# A nanobody against a DUF4160 protein

The target is a DUF4160 domain-containing protein from Bacteroidota.

Target sequence: MPTLFIIFGLRFYFYADEHLPIHIHIENGDGRAKINIDPIKTVYNKGIKPQDIKKAIRIIETYQDEIIEKWNEFHGE

Starting nanobody sequence: EVQLVESGGGLVKPGGSLRLSCAASGFTTPILLMFWFRQAPGKEREFVSAILTNGITFYADSVKGRFTISRDNAKNSLYLQMNSLRAEDTAVYYCVTLVLSPRNFENYWGQGTLVTVSS

Predicted structure:
């Protein structure tokens, strides 16, 4: 799966076979999570520490429009 | 044509202060995240601080309370105020950006500025 970016040791990426609602996957050495983008909501978190999820949410909130743009390019172009 | 130019490094005694600057030019899309990384002799590059477009900041535990990151979005400039400097802060400090390009999110790195903390 293509990586969008890596920050704070968190890998942000999309699955190739995606469905609505728009979502992003996050992983690090501790675990993985799935977060819906519109609206922003953690779908599940399997092992990622609370402080790392909080950082991820702040990034997603700040750059929501840019992430949606890339989701549309990846899945809908 | 993209450039990141760091400045403000130098020699300072322990307990002293320095202010680093980074001027970004040639970017055709908004700079999303701006970072400071550092690399001490013989060590891997390490994260120092990051700042988002909306002013949200992140710090490595080793610099919290001593370093303050800021940015000027109109000038595409990044700053790092370093107080209470310690010998362990000696490193080359890099300005790093994350941008959204037409193809991907891309990182750009400056050439670095040397900070030496020594008696």
């Amino acid at each position: 799966m293509p990586t969008l970016f890596i920050i704070f040791g968190l890998r942000f990426y999309f699955y190739a076979d995606e469905h609505l609602p728009i979502h992003i996957h996050i992983e690090n050495g501790d675990g993985r999570a799935k977060i819906n983008i519109d609206p922003i909501k953690t779908v599940y978190n399997k092992g990622i520490k609370p402080q790392d999820i909080k950082k991820a949410i702040r990034i997603i909130e700040t750059y929501q429009d840019e992430i949606i743009e890339k989701w549309n390019e990846f899945h809908g172009e | 044509e993209v450039q990141l130019v760091e400045s403000g490094g130098g020699l300072v005694k322990p307990g002293g202060s320095l202010r680093l600057s980074c001027a970004a030019s040639g970017f055709t899309t908004p700079i999303l995240l701006m970072f400071w990384f550092r690399q001490a002799p013989g060590k891997e590059r390490e994260f120092v601080s990051a700042i988002l477009t909306n002013g949200i900041t992140f710090y490595a535990d080793s610099v919290k309370g001593r370093f303050t990151i800021s940015r000027d979005n109109a000038k595409n400039s990044l700053y790092l105020q370093m107080n209470s400097l310690r010998a362990e802060d000696t490193a080359v400090y890099y300005c790093v950006t994350l941008v959204l390009s037409p193809r991907n999110f891309e990182n750009y790195w400056g050439q670095g500025t040397l900070v030496t903390v020594s008696s």

All the structures and binding effects here are computed, and only experiments could confirm them.

## CDR2 and the helix around target Tyr63

We begin with T53I in the binder's CDR2, numbering sequentially along each chain, and it ranks about level with the start. Binder Thr53 hydrogen bonds to target Tyr63 through both its backbone and its side chain. Isoleucine keeps the backbone bond and replaces the other with packing, apparently an even trade. The starting design remains our baseline, the best design so far.

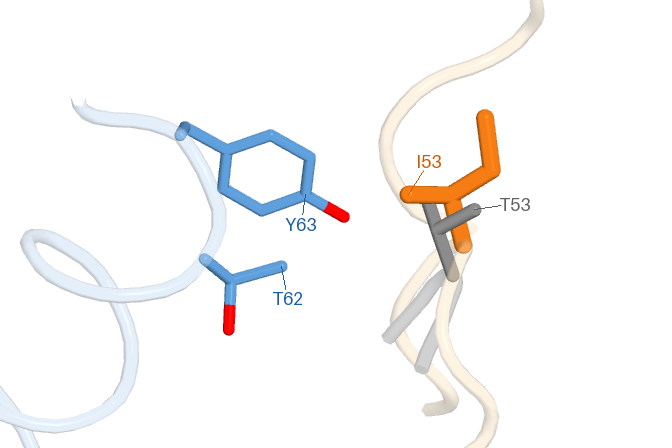
T53I beside target Thr62 and Tyr63, with the old side chain gray, the new one orange and the target's residues blue. Here and below, any dashes link polar atoms that lie close in one sampled model; only those that persist from model to model count as bonds in the text.

One residue earlier, L52N sharply decreases predicted affinity. Binder Leu52 rests against target Thr62 and Tyr63, whereas the asparagine variant cannot be placed reliably on the target. The two side chains are similar in size, so the likely problem is putting a polar amide where a hydrocarbon fits. We keep leucine.

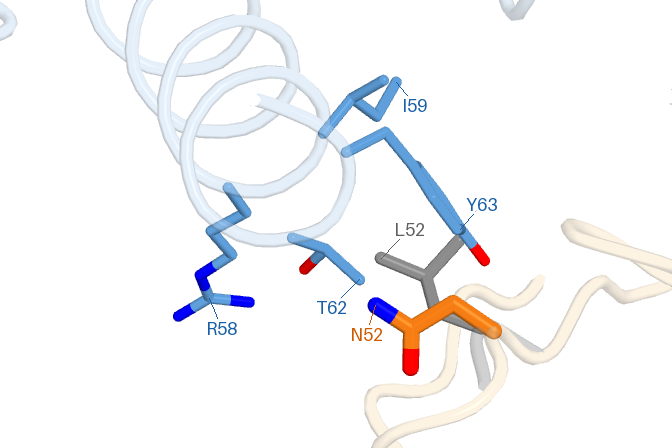
L52N laid onto the earlier design's pose, with target Arg58, Ile59, Thr62 and Tyr63.

Now the reverse exchange in the same loop: N54L is expected to hurt. Binder Asn54 forms a hydrogen bond with target Thr62, which a leucine side chain cannot supply. That loss may explain the result, although the variant's pose is too uncertain to tell. Asparagine stays.

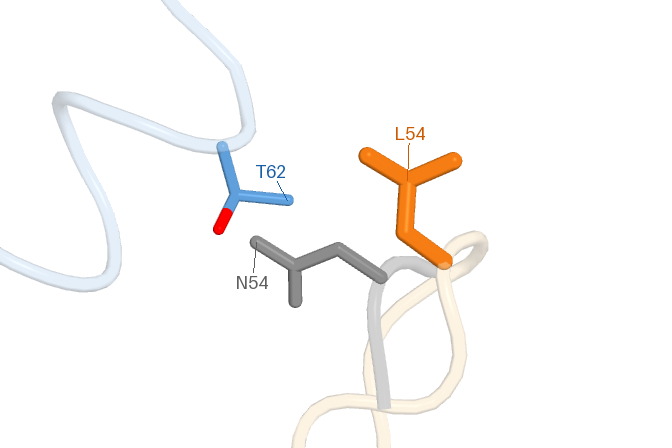
N54L next to target Thr62.

## The target's strand and neighboring helices

Over in CDR3, L98M increases predicted affinity and becomes the baseline. Both leucine and methionine lie against Phe5 on the target's strand, so the contact alone does not explain the gain. Perhaps the unbranched, more flexible methionine settles more comfortably against the ring.

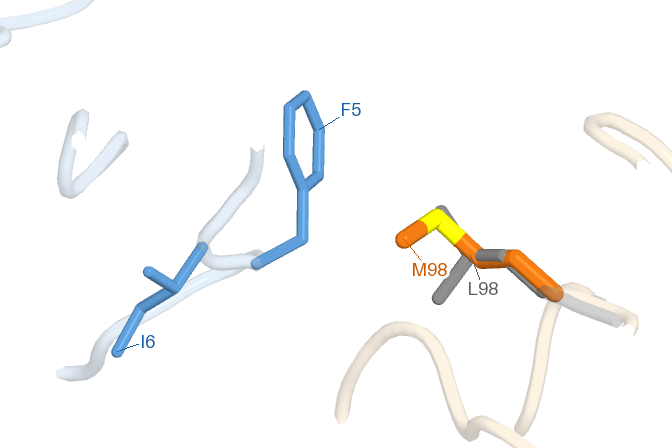
L98M with target Phe5 and Ile6.

The next step pairs F58Q in CDR2 with F105V in CDR3, and it ranks far lower. In the baseline, binder Phe58 touches target Phe8, Lys55 and Arg58. Binder Phe105 meets target Leu4, Phe5 and Glu66, and its backbone now hydrogen bonds to that of Leu4. With both rings gone, the model finds no convincing arrangement. We cannot divide the cost between the mutations, and we carry neither forward.

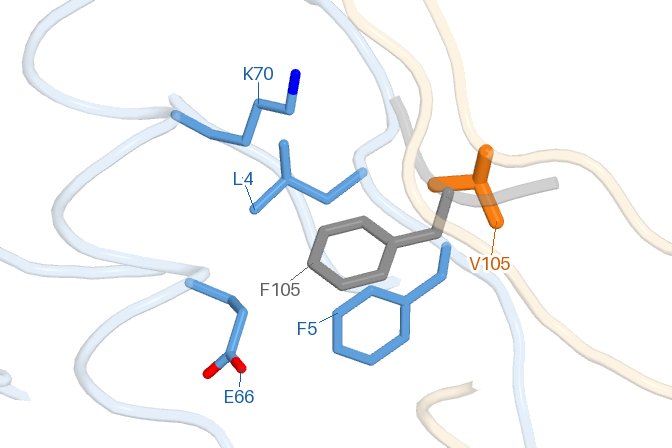
F105V overlaid on the earlier design's pose, with target Leu4, Phe5, Glu66 and Lys70.

With L33I in CDR1, the nanobody is expected to be a stronger binder. Either isomer contacts target Ile7 and Tyr63, bridging strand and helix. The differences appear nearby: binder Leu52 now reaches target Ile59, while binder Leu32 loses contact with target Glu66. Moving the side chain's branch toward the backbone may subtly reseat the loops. Ile33 joins Met98 in the baseline.

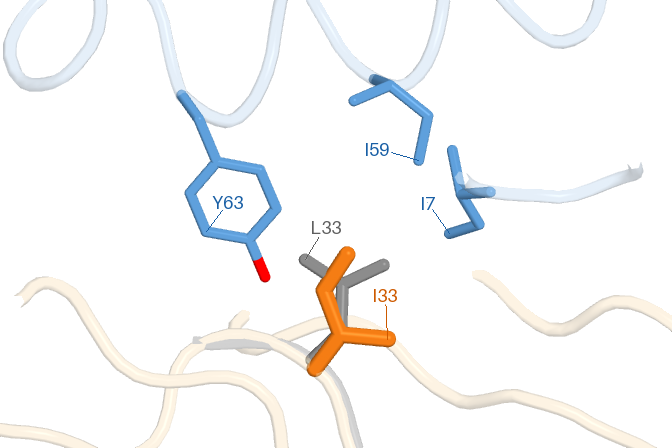
L33I among target Ile7, Ile59 and Tyr63.

Combining I33H with L52Y makes binding far less likely, by the model. Binder Ile33 and Leu52 both lean on target Tyr63, and between them also cover target Ile7, Ile59 and Thr62. A polar histidine and a bulky tyrosine plausibly disrupt this patch, but we have no dependable pose to show which matters more. The baseline stands.

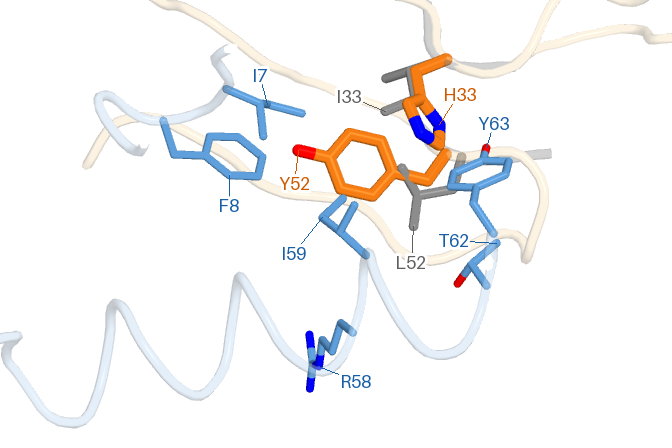
I33H and L52Y laid onto the earlier design's pose, near target Ile7, Ile59, Thr62 and Tyr63.

Take F58M next: predicted affinity decreases steeply. In the current baseline, binder Phe58 sits among target Phe8, Lys55, Arg58 and Ile59. With methionine, the complex is no longer modelled with confidence. Being hydrophobic seems insufficient here, and a broad, flat ring may be what fills the site. We retain phenylalanine.

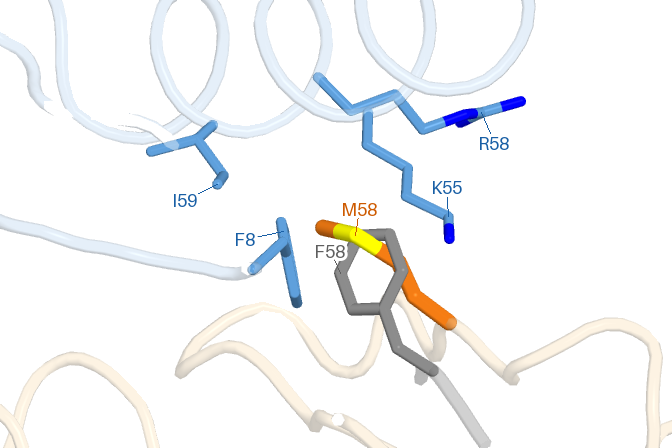
F58M surrounded by target Phe8, Lys55, Arg58 and Ile59.

## CDR3 near target Lys70, CDR2 near target Phe8

Together, N54R and P102N are expected to hurt a great deal. Binder Arg54 finds no stable partner, so the hydrogen bond to target Thr62 disappears. Binder Asn102 only grazes target Glu73, where proline's backbone bonds to target Lys70. Binder Thr53 also loses contacts with target Tyr63, and Lys70 trades its bond to binder Ser101 for contacts with binder Arg103 and Phe105. Both loops are disturbed, so either mutation could be responsible. We set both aside.

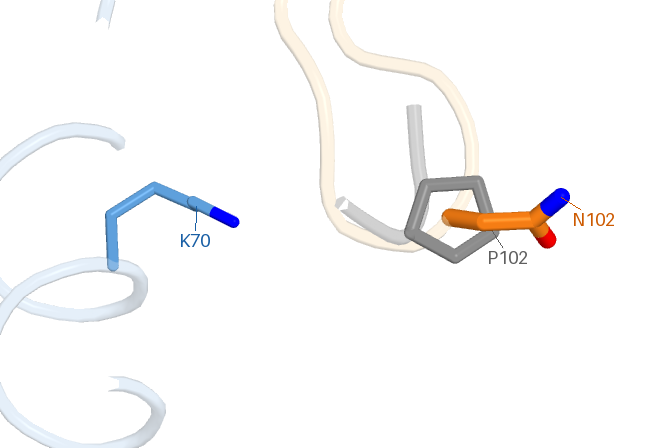
P102N beside target Lys70.

Within CDR3, the pair S101Q and F105Y ranks far below the baseline. Binder Gln101 preserves serine's backbone bond to target Lys70. Binder Tyr105 still touches target Leu4 and Phe5 and adds Thr3, but gives up Glu66 and the backbone pairing with Leu4. Binder Asn104 also comes away from Leu4. The added hydroxyl may shift the loop, though glutamine could contribute too. Neither is kept.

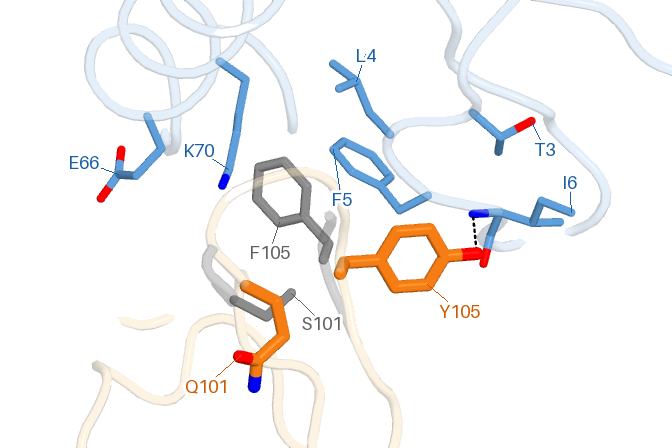
S101Q and F105Y with target Thr3, Leu4, Phe5, Glu66 and Lys70.

Back in CDR2, F58D is expected to give a much weaker binder. Aspartate forms a salt bridge with target Lys55 and still touches target Phe8, but lacks the ring's contacts with target Arg58 and Ile59. Binder Leu52 and Thr53 lose some of their packing on the helix as well. Notice that an attractive charge pair apparently cannot repay the lost nonpolar contact. Phenylalanine stays.

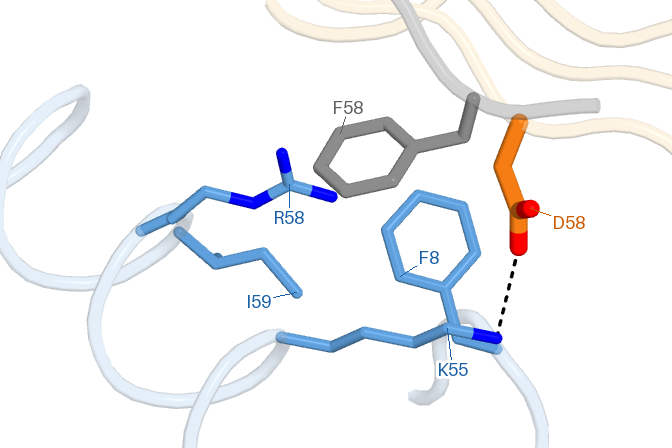
F58D with target Phe8, Lys55, Arg58 and Ile59.

The single mutation F105H decreases predicted affinity. Histidine stays against target Leu4 and Phe5, but touches Ile6 in place of Glu66, and its backbone pairs with target Thr3 rather than Leu4. Binder Leu100 switches from target Glu66 to the strand, and binder Pro102 loses its bond to target Lys70. This suggests that CDR3 slides into a less favorable position, and the baseline is unchanged.

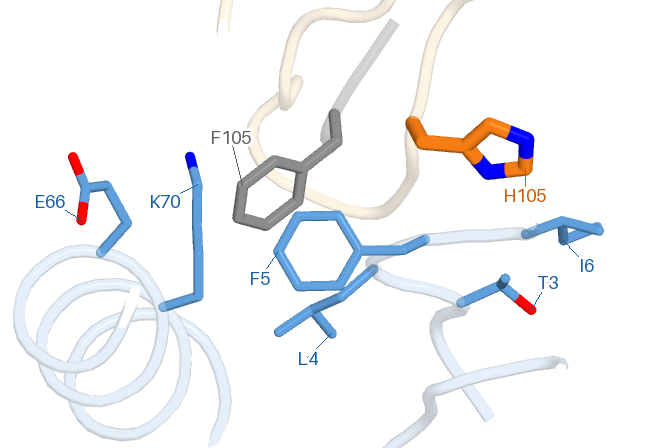
F105H near target Thr3, Leu4, Phe5, Ile6, Glu66 and Lys70.

## Around target Ile7 and Phe8

Now we combine F35M in CDR1 with S101G in CDR3, and the design ranks higher. Binder Met35 contacts target Ile7 just as phenylalanine does, and binder Gly101 keeps the backbone bond to target Lys70. Those unchanged partners leave the gain unexplained. Methionine might fit better, or glycine might relax the loop, but this step does not separate them. Both enter the baseline.

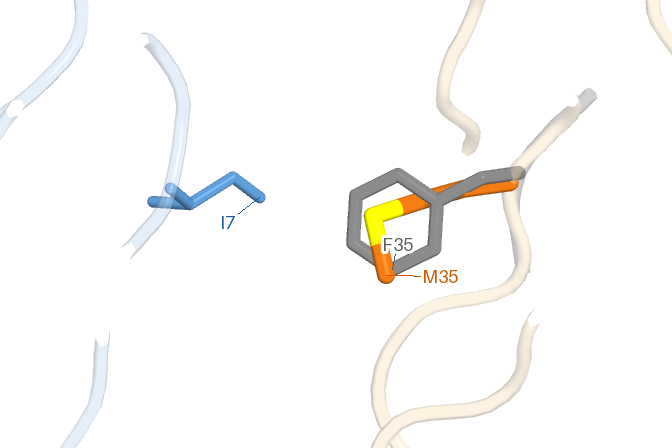
F35M against target Ile7.

On this new baseline, F58N is much less likely to bind, by the model. A small polar amide replaces the ring that spans target Phe8, Lys55, Arg58 and Ile59, and no trustworthy pose emerges. As with methionine and aspartate, the missing aromatic surface is the likely cause, so we keep binder Phe58.

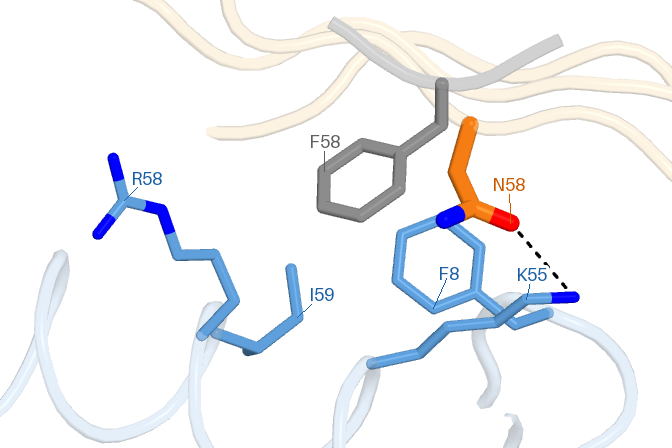
F58N amid target Phe8, Lys55, Arg58 and Ile59.

With L52V and I56L, both in CDR2, predicted affinity decreases greatly. Binder Val52 reaches only target Tyr63, losing leucine's contacts with Ile59 and Thr62. Binder Leu56 settles against target Arg58, which isoleucine merely brushes. Meanwhile, binder Ala50 leaves target Phe8, and binder Thr53 and Asn54 lose hydrogen bonds to the helix. Even conservative exchanges seem able to unseat this loop, though we cannot assign the effect to either one. Both are dropped.

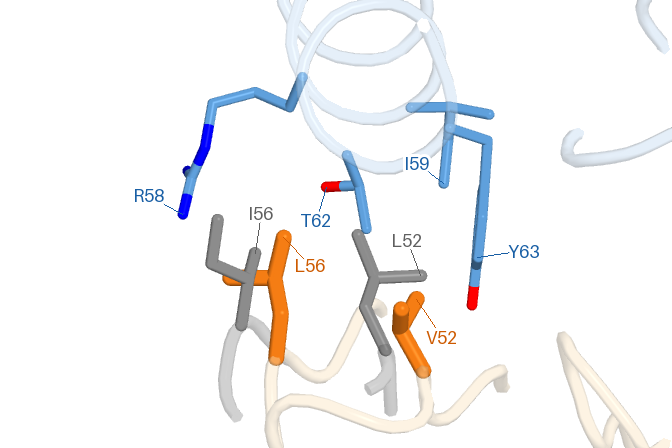
L52V and I56L facing target Arg58, Ile59, Thr62 and Tyr63.

## CDR3 between target Leu4 and Lys70

F105T is expected to make the nanobody a weaker binder. Threonine still contacts target Leu4 and Phe5, but no longer reaches Glu66, and a side-chain hydrogen bond to Leu4's backbone replaces the pairing of the two backbones. Binder Asn104 swaps its contact with Leu4 for a bond to the backbone of target Thr3. These polar contacts apparently fall short of what phenylalanine provides, so we hold on to the baseline.

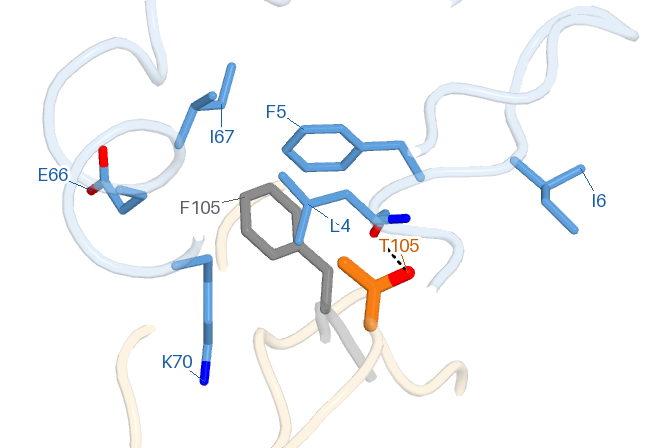
F105T with target Leu4, Phe5, Ile6, Glu66, Ile67 and Lys70.

Adding a methyl group with G101A leaves predicted affinity essentially unchanged. The bond to target Lys70 survives, as it does with serine and glutamine, which makes sense for a contact made by the binder's backbone. Binder Phe105 loses its packing against target Leu4 at no evident cost. Glycine remains in the baseline.

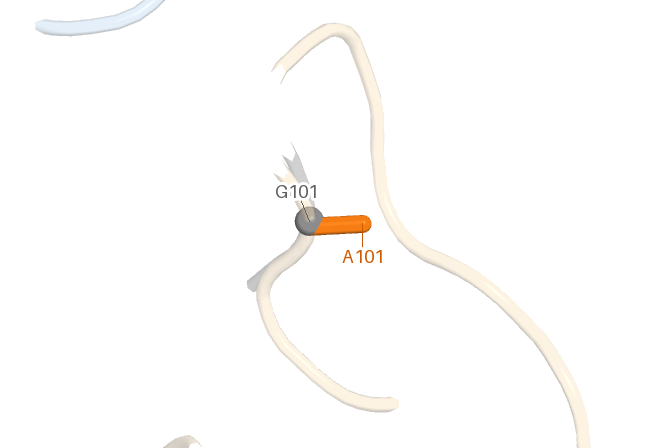
G101A, with no target residue close enough to be drawn.

## What this target wants from a binder

The best design of the series carries L33I, F35M, L98M and S101G. It ranks far higher than the start, and its interface is predicted with confidence.

Final nanobody sequence: EVQLVESGGGLVKPGGSLRLSCAASGFTTPILIMMWFRQAPGKEREFVSAILTNGITFYADSVKGRFTISRDNAKNSLYLQMNSLRAEDTAVYYCVTMVLGPRNFENYWGQGTLVTVSS

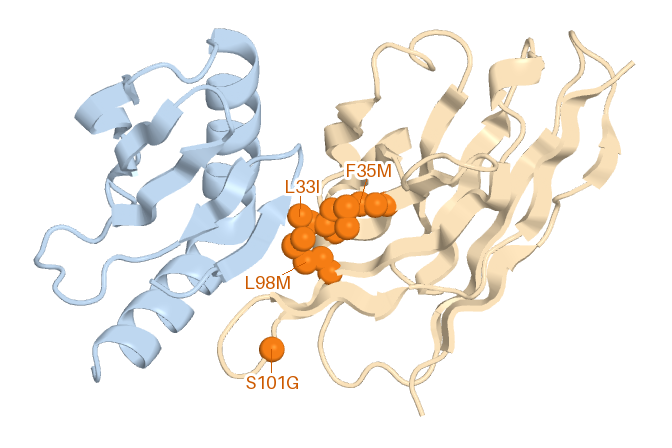
The whole final complex, with the target pale blue, the binder pale orange and the side chains that differ from the start as orange spheres.

The predictions favor a closely fitted hydrophobic surface across the target's strand and the adjoining helical face. Binder Phe58 is the clearest preference, with its ring among target Phe8, Lys55, Arg58 and Ile59. Methionine, aspartate and asparagine each rank far lower there. Binder Phe105 is favored beside target Leu4, Phe5 and Glu66, where histidine and threonine carry a smaller but clear penalty.

Between those rings, the model prefers nonpolar side chains of particular shapes: binder Ile33 against target Ile7 and Tyr63, binder Leu52 against target Ile59, Thr62 and Tyr63, and binder Met98 against target Phe5. Binder Met35 and Gly101 are supported as a pair. Among the polar contacts, the predictions favor keeping binder Asn54 bonded to target Thr62. There is more latitude at two positions that bond through the backbone, since binder position 53 accepts threonine or isoleucine, and position 101 accepts glycine or alanine.

By the model, then, we should avoid making the hydrophobic contacts polar, trading ring packing for a salt bridge or hydrogen bond, and assuming that one nonpolar side chain can stand in for another.